Recognition of an ArsR family regulator by a helical minibinder

The target is an ArsR family transcriptional regulator from Deinococcaceae: MTDVSALPDLPEAPPADALRALADPTRLRILEFMLESRLRRLRDGNCFGGSISQHLGLSQPTVSHHMKTLVEVGLVRAEKHGTTVFYDLESEGFERVRRYLDTYVLALRVHDPEEQE

The starting binder has 92 residues: MDFEEFLEKVKGMSPEELEEFADELLGGEPGTEEGRQKIAKAFRNDAKNASSEEDKEFVKDFLEFVASADINTPRFLGYKKAAEEVLAEINQ

Predicted starting complex, target first:
Amino acid sequence: MTDVSALPDLPEAPPADALRALADPTRLRILEFMLESRLRRLRDGNCFGGSISQHLGLSQPTVSHHMKTLVEVGLVRAEKHGTTVFYDLESEGFERVRRYLDTYVLALRVHDPEEQE
Amino acid sequence: MDFEEFLEKVKGMSPEELEEFADELLGGEPGTEEGRQKIAKAFRNDAKNASSEEDKEFVKDFLEFVASADINTPRFLGYKKAAEEVLAEINQ
């Protein structure tokens, strides 16, 4: 007997802005580099020394352009310290996307009794 | 950042300040052929990896700004030559 009480609530709105930001290969490479750098710091205690532009082979103005998009959708946070801007990963946008996708995943895990035949 | 934000950031910089800012942003040694080629490679990668029309427009506007800047120091000519080379490739 299917327990319909386990069905997920429908999401209010798809996070189209965050999804569009994630659907860009260059922005994905930026996010993966930042994640790798964060994981290295947590495991090894090492200060991150490389730059996004150097690692990806892009100019800094182009990287800043991408970072604006990532900040706008909550995937990255920017903090000013004097004249320098520091970027860090931010969970807000990732959580919006995860919650939206979980609606589909959870609904698909609740089998329709007619389909189990 | 969009191109208008970029212009506001560089607004009011002297030629020397712009050259130093370019060196910090772009790195390398624009006065050498090897350095200029590395800069041109980064600019080419910017254009190659621009997938949206907004990204493509930013890259083009930025390169046009560099190529047309009224700065004639030897180092900055290296940045201008790199930008001109990539713009020619984009416009083919």
């Amino acid at each position: 007997m299917t327990d319909v009480s386990a069905l997920p609530d429908l999401p209010e709105a798809p996070p189209a802005d965050a999804l569009r930001a994630l659907a860009d290969p260059t922005r994905l490479r930026i996010l993966e580099f930042m994640l790798e750098s964060r994981l290295r710091r947590l495991r090894d205690g090492n200060c991150f020394g490389g730059s996004i532009s150097q690692h990806l082979g892009l100019s800094q103005p182009t990287v800043s352009h991408h970072m604006k998009t990532l900040v706008e959708v909550g995937l990255v946070r920017a903090e000013k310290h004097g004249t320098t801007v520091f970027y860090d990963l931010e969970s807000e946008g990732f959580e919006r996307v995860r919650r939206y996708l979980d609606t589909y995943v959870l609904a698909l895990r609740v089998h329709d009794p007619e389909e189990q035949e | 950042m969009d191109f208008e934000e970029f212009l506001e950031k560089v607004k009011g910089m002297s030629p020397e300040e712009l050259e130093e800012f370019a060196d910090e942003l772009l790195g390398g040694e624009p006065g050498t052929e090897e350095g200029r080629q590395k800069i041109a490679k980064a600019f080419r990668n910017d254009a190659k990896n621009a997938s949206s029309e907004e990204d493509k427009e930013f890259v083009k506007d930025f390169l046009e700004f560099v190529a047309s800047a009224d700065i004639n120091t030897p180092r900055f000519l290296g940045y201008k030559k790199a930008a001109e080379e990539v713009l020619a490739e984009i416009n083919q």

The site on the target has two parts. One runs from Asp24 in a loop to helical Pro25, Thr26 and Arg27. The other leads from Leu56 through the Gly57–Leu58–Ser59 loop into a helix bearing Gln60, Pro61, Thr62, His65 and His66. All structures and binding outcomes here come from computation, not measurement. Each mutant is compared with the reference, the best design up to that point.

The first mutant carries Phe6→Leu + Leu25→Trp + Glu54→Asp, and the predicted effect on affinity is beneficial. Binder position 6 gives up its packing on the target's Pro61, while Trp25 covers that proline, as Leu25 did, but no longer packs on Gln60. Position 54 only grazes the target's His65 either way. Elsewhere, binder Phe58 gains contact with Thr62, and Met1 and Glu5 lose polar links to the target's Ser64 and Lys68. An indole offers a broad face to a proline ring, which may explain the gain, but no substitution is isolated. This mutant becomes the reference.

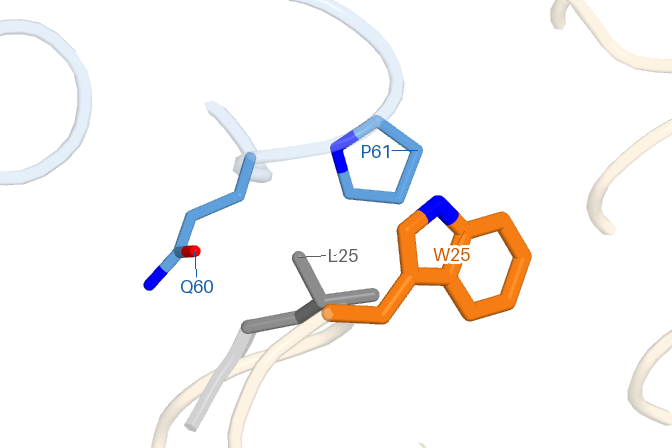
Binder Leu25→Trp beside Gln60 and Pro61, with the old side chain gray, the new one orange and target residues blue. The close-ups each come from a single predicted structure, whose polar contacts are dashed; the text follows the consensus of the predictions, so the two can differ.

With Met1→His + Asp46→Thr + Phe58→Tyr, the binder is predicted to hold the target far less firmly, and no reliable complex emerges. Met1 is marginal in the reference, but Asp46 hydrogen-bonds to the target's Ser59 and Thr62, including the Ser59 backbone, and Phe58 lies against Pro61, Thr62 and His65. Threonine lacks the carboxylate, and tyrosine adds a hydroxyl to a packed ring. Either could be costly, and the reference stands.

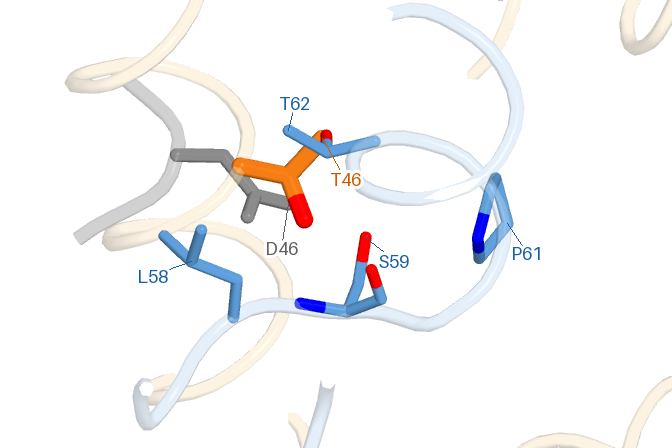
Binder Asp46→Thr, laid onto the reference pose, with target Leu58, Ser59, Pro61 and Thr62.

With Glu5→Asp + Asp46→Gly, the computed affinity falls steeply, again without a dependable pose. Aspartate retains the charge with which Glu5 pairs with the target's Lys80, though with less reach. Glycine removes the side chain that bonds to Ser59 and Thr62 and also tends to destabilize a helix, making it the likelier cause.

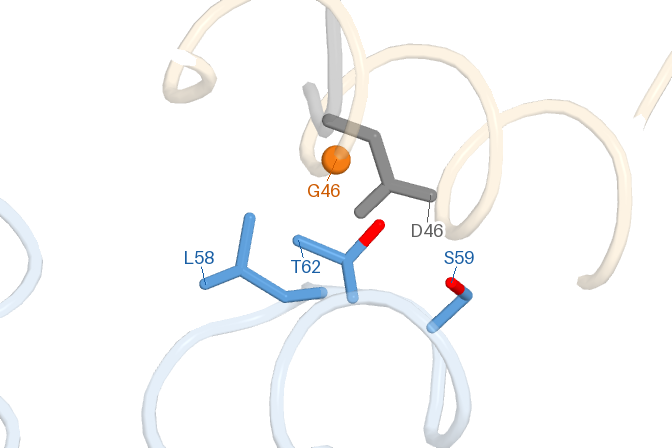
Binder Asp46→Gly, laid onto the reference pose, with target Leu58, Ser59 and Thr62.

Provided Leu26→Val + Phe43→Gln are present, the binder's modelled hold loosens greatly. Leu26 packs on the target's Pro61 and Phe43 on Ser59, whereas neither replacement keeps a lasting contact. Binder Phe58 also leaves Thr62, although Trp25 gains Gln60. Shorter or more polar side chains probably leave this surface poorly covered, and both substitutions are dropped.

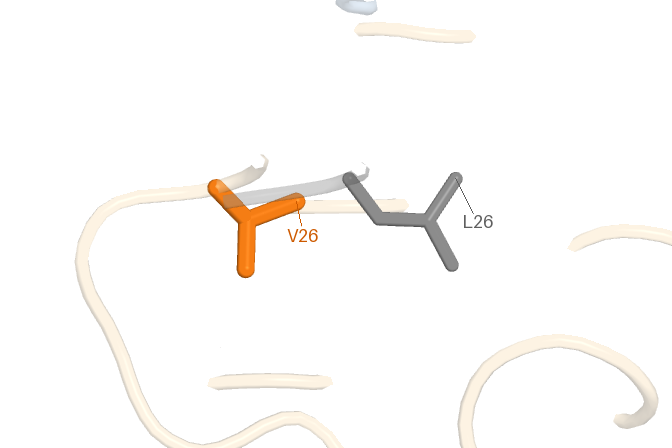
Binder Leu26→Val, with the old binder laid onto the new pose and no target residue near enough to draw.

With Glu24→Val + Ser51→Tyr applied, predicted binding is enhanced. Binder position 24 just brushes the target's Gln60 before and after. The visible change is at loop position 51, which trades a hydrogen bond to the target's Asp24 for packing on Pro25. A ring against proline plausibly contributes more than a hydrogen bond that competes with water. The pair is carried into a new reference.

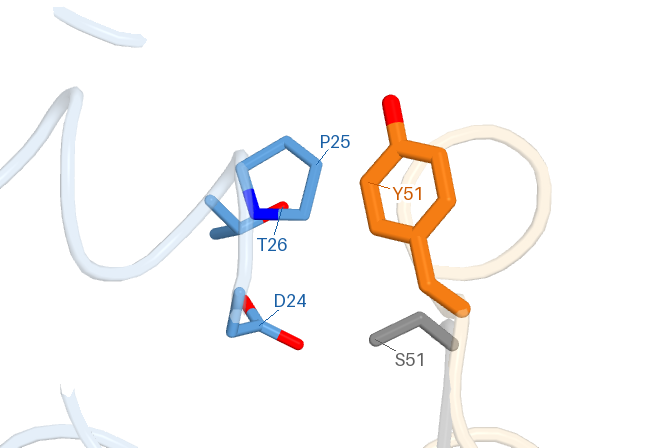
Binder Ser51→Tyr with target Asp24, Pro25 and Thr26.

When introduced into this binder, Trp25→Leu + Tyr51→Thr + Glu57→Lys impair predicted binding. Leu25 still meets the target's Pro61 but lacks the backbone hydrogen bond to Gln60 seen with Trp25 in this reference. Thr51 leaves Pro25 to bond with Asp24, as serine did, and binder Phe58 loses Thr62. Position 57 has no persistent contact with either charge, so the loss of the two rings is the more direct explanation. The reference is unchanged.

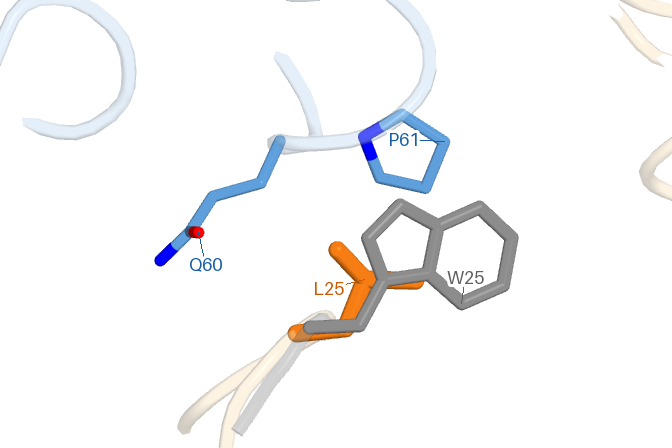
Binder Trp25→Leu with target Gln60 and Pro61.

For Val24→Glu + Ala42→Ser + Asn49→Tyr, the computed effect on affinity is favorable. The restored Glu24 forms a backbone hydrogen bond with the target's Gln60. Ser42, like alanine, skims the Gly57–Ser59 loop, and Tyr49 keeps the backbone hydrogen bond to Thr26 made by asparagine. These modest differences do not clearly explain the gain. All three substitutions enter the reference, which now improves on its predecessor without Val24.

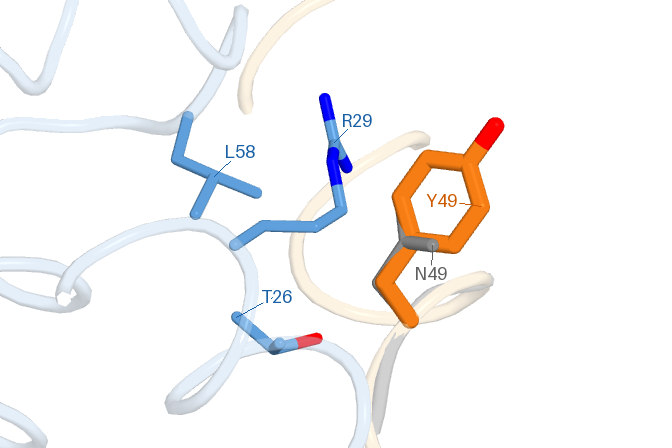
Binder Asn49→Tyr with target Thr26, Arg29 and Leu58.

With Trp25→His + Asn45→Glu + Phe58→Leu, the modelled binder grips much more weakly and has no trustworthy placement. Two rings that cover the target's Pro61 give way to smaller side chains. Asn45 hydrogen-bonds to the backbone of the target's Gly57, and glutamate, longer and unable to donate from its side chain, may not reproduce that bond. The individual costs cannot be separated.

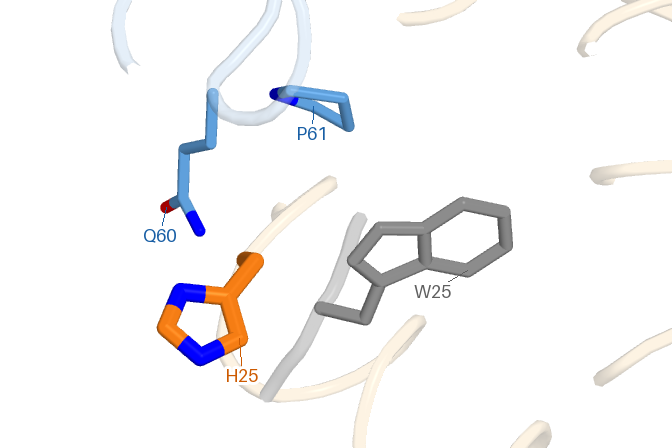
Binder Trp25→His, laid onto the reference pose, with target Gln60 and Pro61.

With Trp25→Leu + Ser42→Ala + Tyr51→Ser, the predicted affinity drops sharply. Each substitution restores a starting residue. Leu25 remains on the target's Pro61, Ala42 remains at the margin, and Ser51 exchanges Pro25 for Asp24. Binder Met1 regains its backbone bond to Ser64, without apparent compensation. As in the earlier mutant lacking both Trp25 and Tyr51, reduced nonpolar cover of the prolines is a reasonable inference.

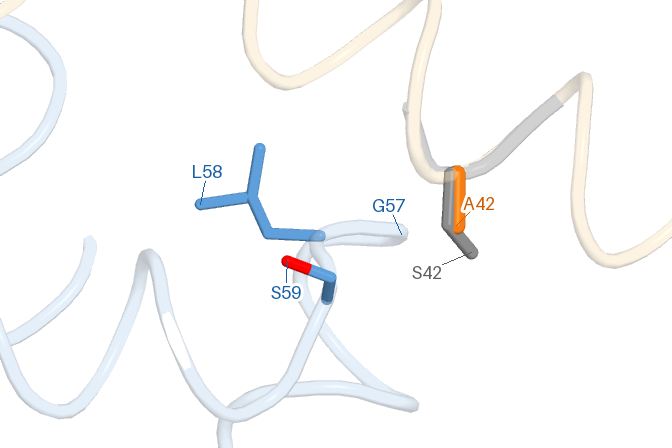
Binder Ser42→Ala with target Gly57, Leu58 and Ser59.

Once Glu24→Tyr + Phe58→Leu are present, the hold is expected to slacken considerably. Tyr24 bonds to the backbone of the target's Thr83 in place of Gln60. Leu58 gives up Pro61 and Thr62 and scarcely reaches His65, while binder Phe3 moves onto the vacated surface. Binder Asp46 loses its packing on Ser59, and Asp55 its salt bridge to Arg27. The spread of these changes suggests that the interface has shifted, perhaps because leucine cannot fill the space of the ring.

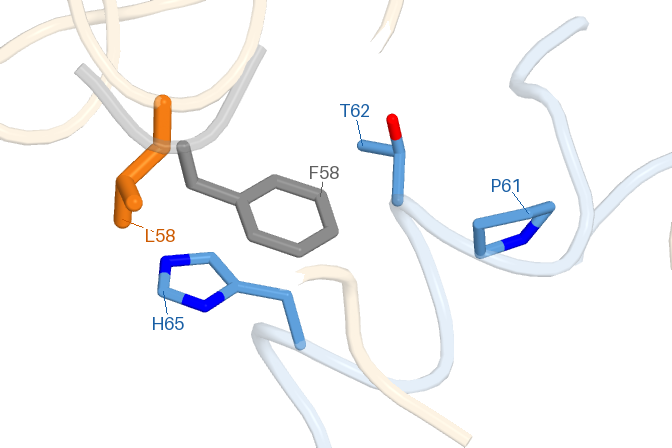
Binder Phe58→Leu with target Pro61, Thr62 and His65.

With Ser42→Tyr + Phe58→Glu applied, computed binding is greatly reduced. Tyr42 packs along the target's Gly57, Leu58 and Ser59, but Glu58 retains only a glancing contact with His65. Binder Phe3 again takes up Pro61 and Thr62, and Leu6 replaces Leu26 on Pro61. A carboxylate is a poor partner for proline, and the similar rearrangement with Leu58 points to the missing phenyl ring as a common cause.

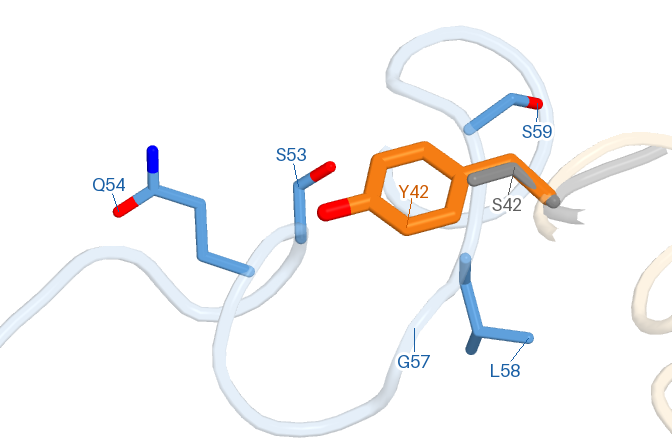
Binder Ser42→Tyr with target Ser53, Gln54, Gly57, Leu58 and Ser59.

Introduced together, Asn45→Gln + Asp46→Asn + Phe62→Leu severely impair predicted binding and leave no credible pose. Each looks conservative, yet Gln45 lengthens the side chain that bonds to the target's Gly57, Asn46 neutralizes the one that bonds to Ser59 and Thr62, and Leu62 removes a ring from Pro61. The site appears to demand closer matching than chemical similarity provides.

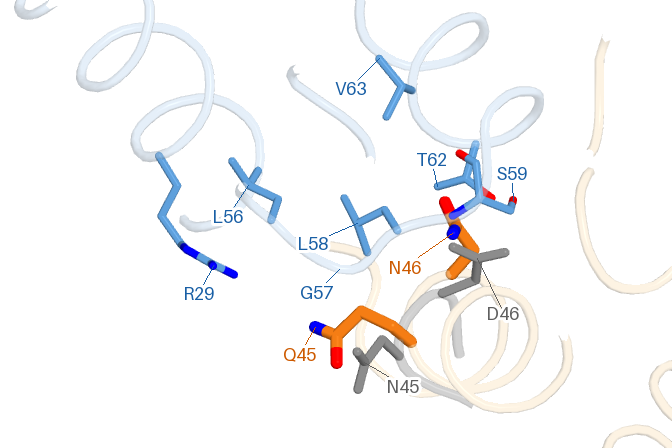
Binder Asp46→Asn + Asn45→Gln, laid onto the reference pose, with target Arg29, Leu56 to Ser59, Thr62 and Val63.

For Glu24→Thr + Lys41→Thr, little or no effect on affinity is expected. Thr24 loses the backbone hydrogen bond to the target's Gln60, and position 41 stays at the fringe of Gly57. Both positions seem peripheral and the Gln60 bond dispensable. With nothing gained, the reference is kept.

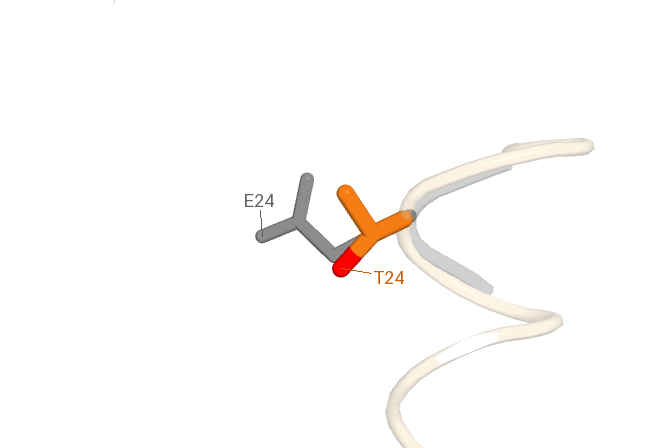
Binder Glu24→Thr, with no target residue near enough to draw.

With Ser42→Asn + Phe43→Leu + Tyr49→Trp, the binder is predicted to hold the target much less firmly. Asn42 packs on the target's Gly57 and Leu58, Trp49 keeps the Thr26 bond while adding Arg29 and Leu58, and Trp25 gains a backbone bond to Gln60. However, Leu43 largely withdraws from Ser59, and binder Leu26 leaves Pro61. The earlier Leu26→Val + Phe43→Gln mutant loses packing at the same positions, suggesting that added edge contacts cannot replace it.

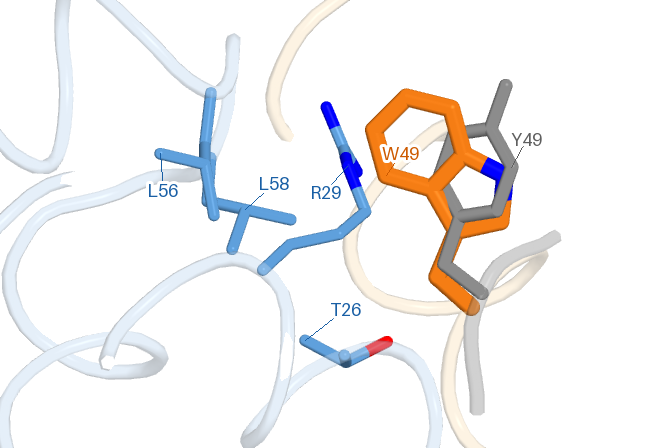
Binder Tyr49→Trp with target Thr26, Arg29, Leu56 and Leu58.

With Trp25→Val + Asp46→Tyr + Tyr51→Arg, the modelled affinity falls a long way, and the binder's position becomes uncertain. The rings on the target's Pro61 and Pro25 are both replaced, and a bulky phenol takes the place of the compact carboxylate at Ser59 and Thr62. Any of these might account for the loss.

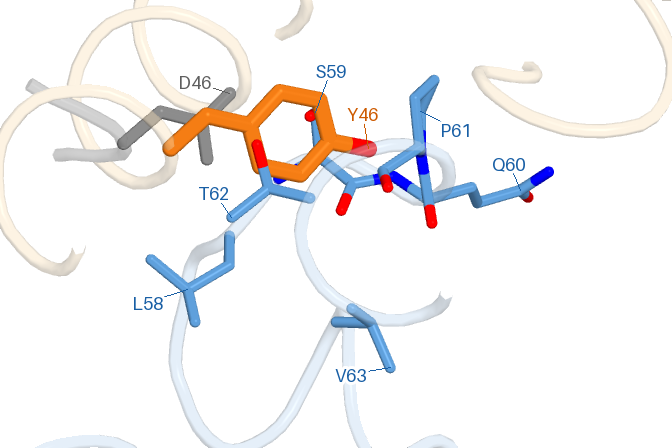
Binder Asp46→Tyr, laid onto the reference pose, with target Leu58 to Val63.

Provided Asn45→Leu + Asp55→Glu + Phe58→Leu are present, the computed hold weakens drastically, with no convincing complex. Leucine has no side-chain group to bond with the target's Gly57. Asp55 pairs with Arg27 and hydrogen-bonds to His65 while lying near the like-charged Asp24 of the target, an arrangement that a longer acid could upset. Since Leu58 also appears in other large losses, neither polar position can be judged alone.

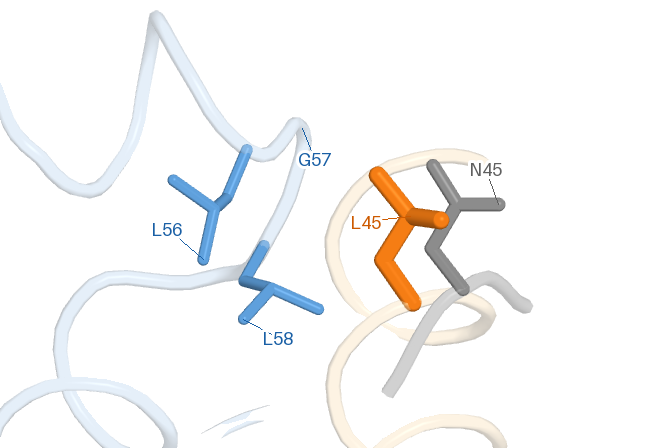
Binder Asn45→Leu, laid onto the reference pose, with target Leu56, Gly57 and Leu58.

With Lys9→Gln + Trp25→Met + Tyr49→Asn applied, predicted binding is roughly maintained. Binder position 9 remains out of steady contact. Met25 packs on the target's Gln60 and Pro61, Asn49 preserves the backbone bond to Thr26, and binder Met1 gains contacts with Pro61, Ser64 and His65. Neither ring therefore seems indispensable, although the Met1 contacts may mask a cost. The reference stands.

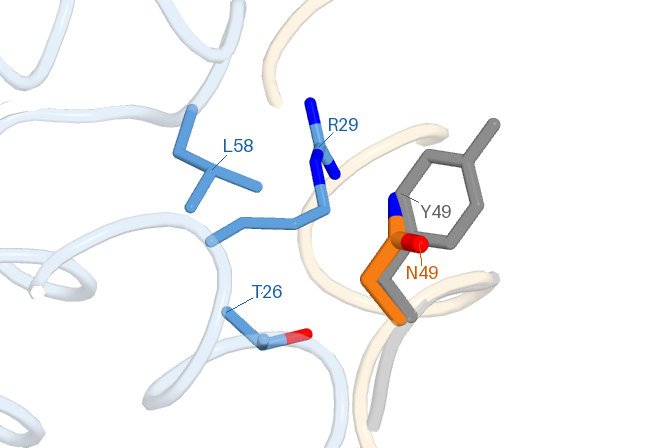
Binder Tyr49→Asn with target Thr26, Arg29 and Leu58.

The best design is thus the reference established by Val24→Glu + Ala42→Ser + Asn49→Tyr: MDFEELLEKVKGMSPEELEEFADEWLGGEPGTEEGRQKIAKSFRNDAKYAYSEDDKEFVKDFLEFVASADINTPRFLGYKKAAEEVLAEINQ

It differs from the start by Phe6→Leu + Leu25→Trp + Ala42→Ser + Asn49→Tyr + Ser51→Tyr + Glu54→Asp. Its interface is modelled with confidence, and its predicted binding is far better than that of the starting binder.

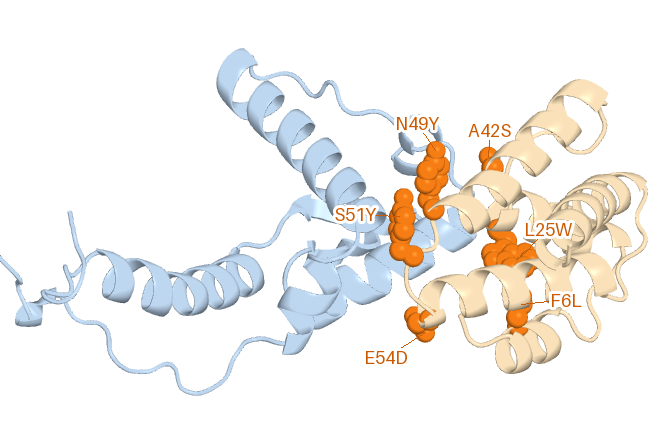
The final complex, with the target pale blue, the binder pale orange and side chains that differ from the start as orange spheres.

Although no substitution is tested alone, the predictions favor nonpolar cover for the target's two prolines. Around Pro61, the binder is best served by Phe58, Phe62, Leu26 and a large side chain at position 25, tryptophan or possibly methionine. Tyr51 suits Pro25, and Phe43 suits Ser59. The favored polar contacts use short side chains: Asp46 for the target's Ser59 and Thr62, Asn45 for the Gly57 backbone, and Asp55 for Arg27 and His65. Every mutant lacking Asp46 or Phe58 fares far worse, which makes these the best-supported anchors. Binder positions 9, 24, 41 and 49 tolerate some variation, and position 42 does best in designs that keep it small. The predictions argue against shrinking the packing residues, altering the length or charge of the polar anchors, or trading central contacts for extra ones at the rim.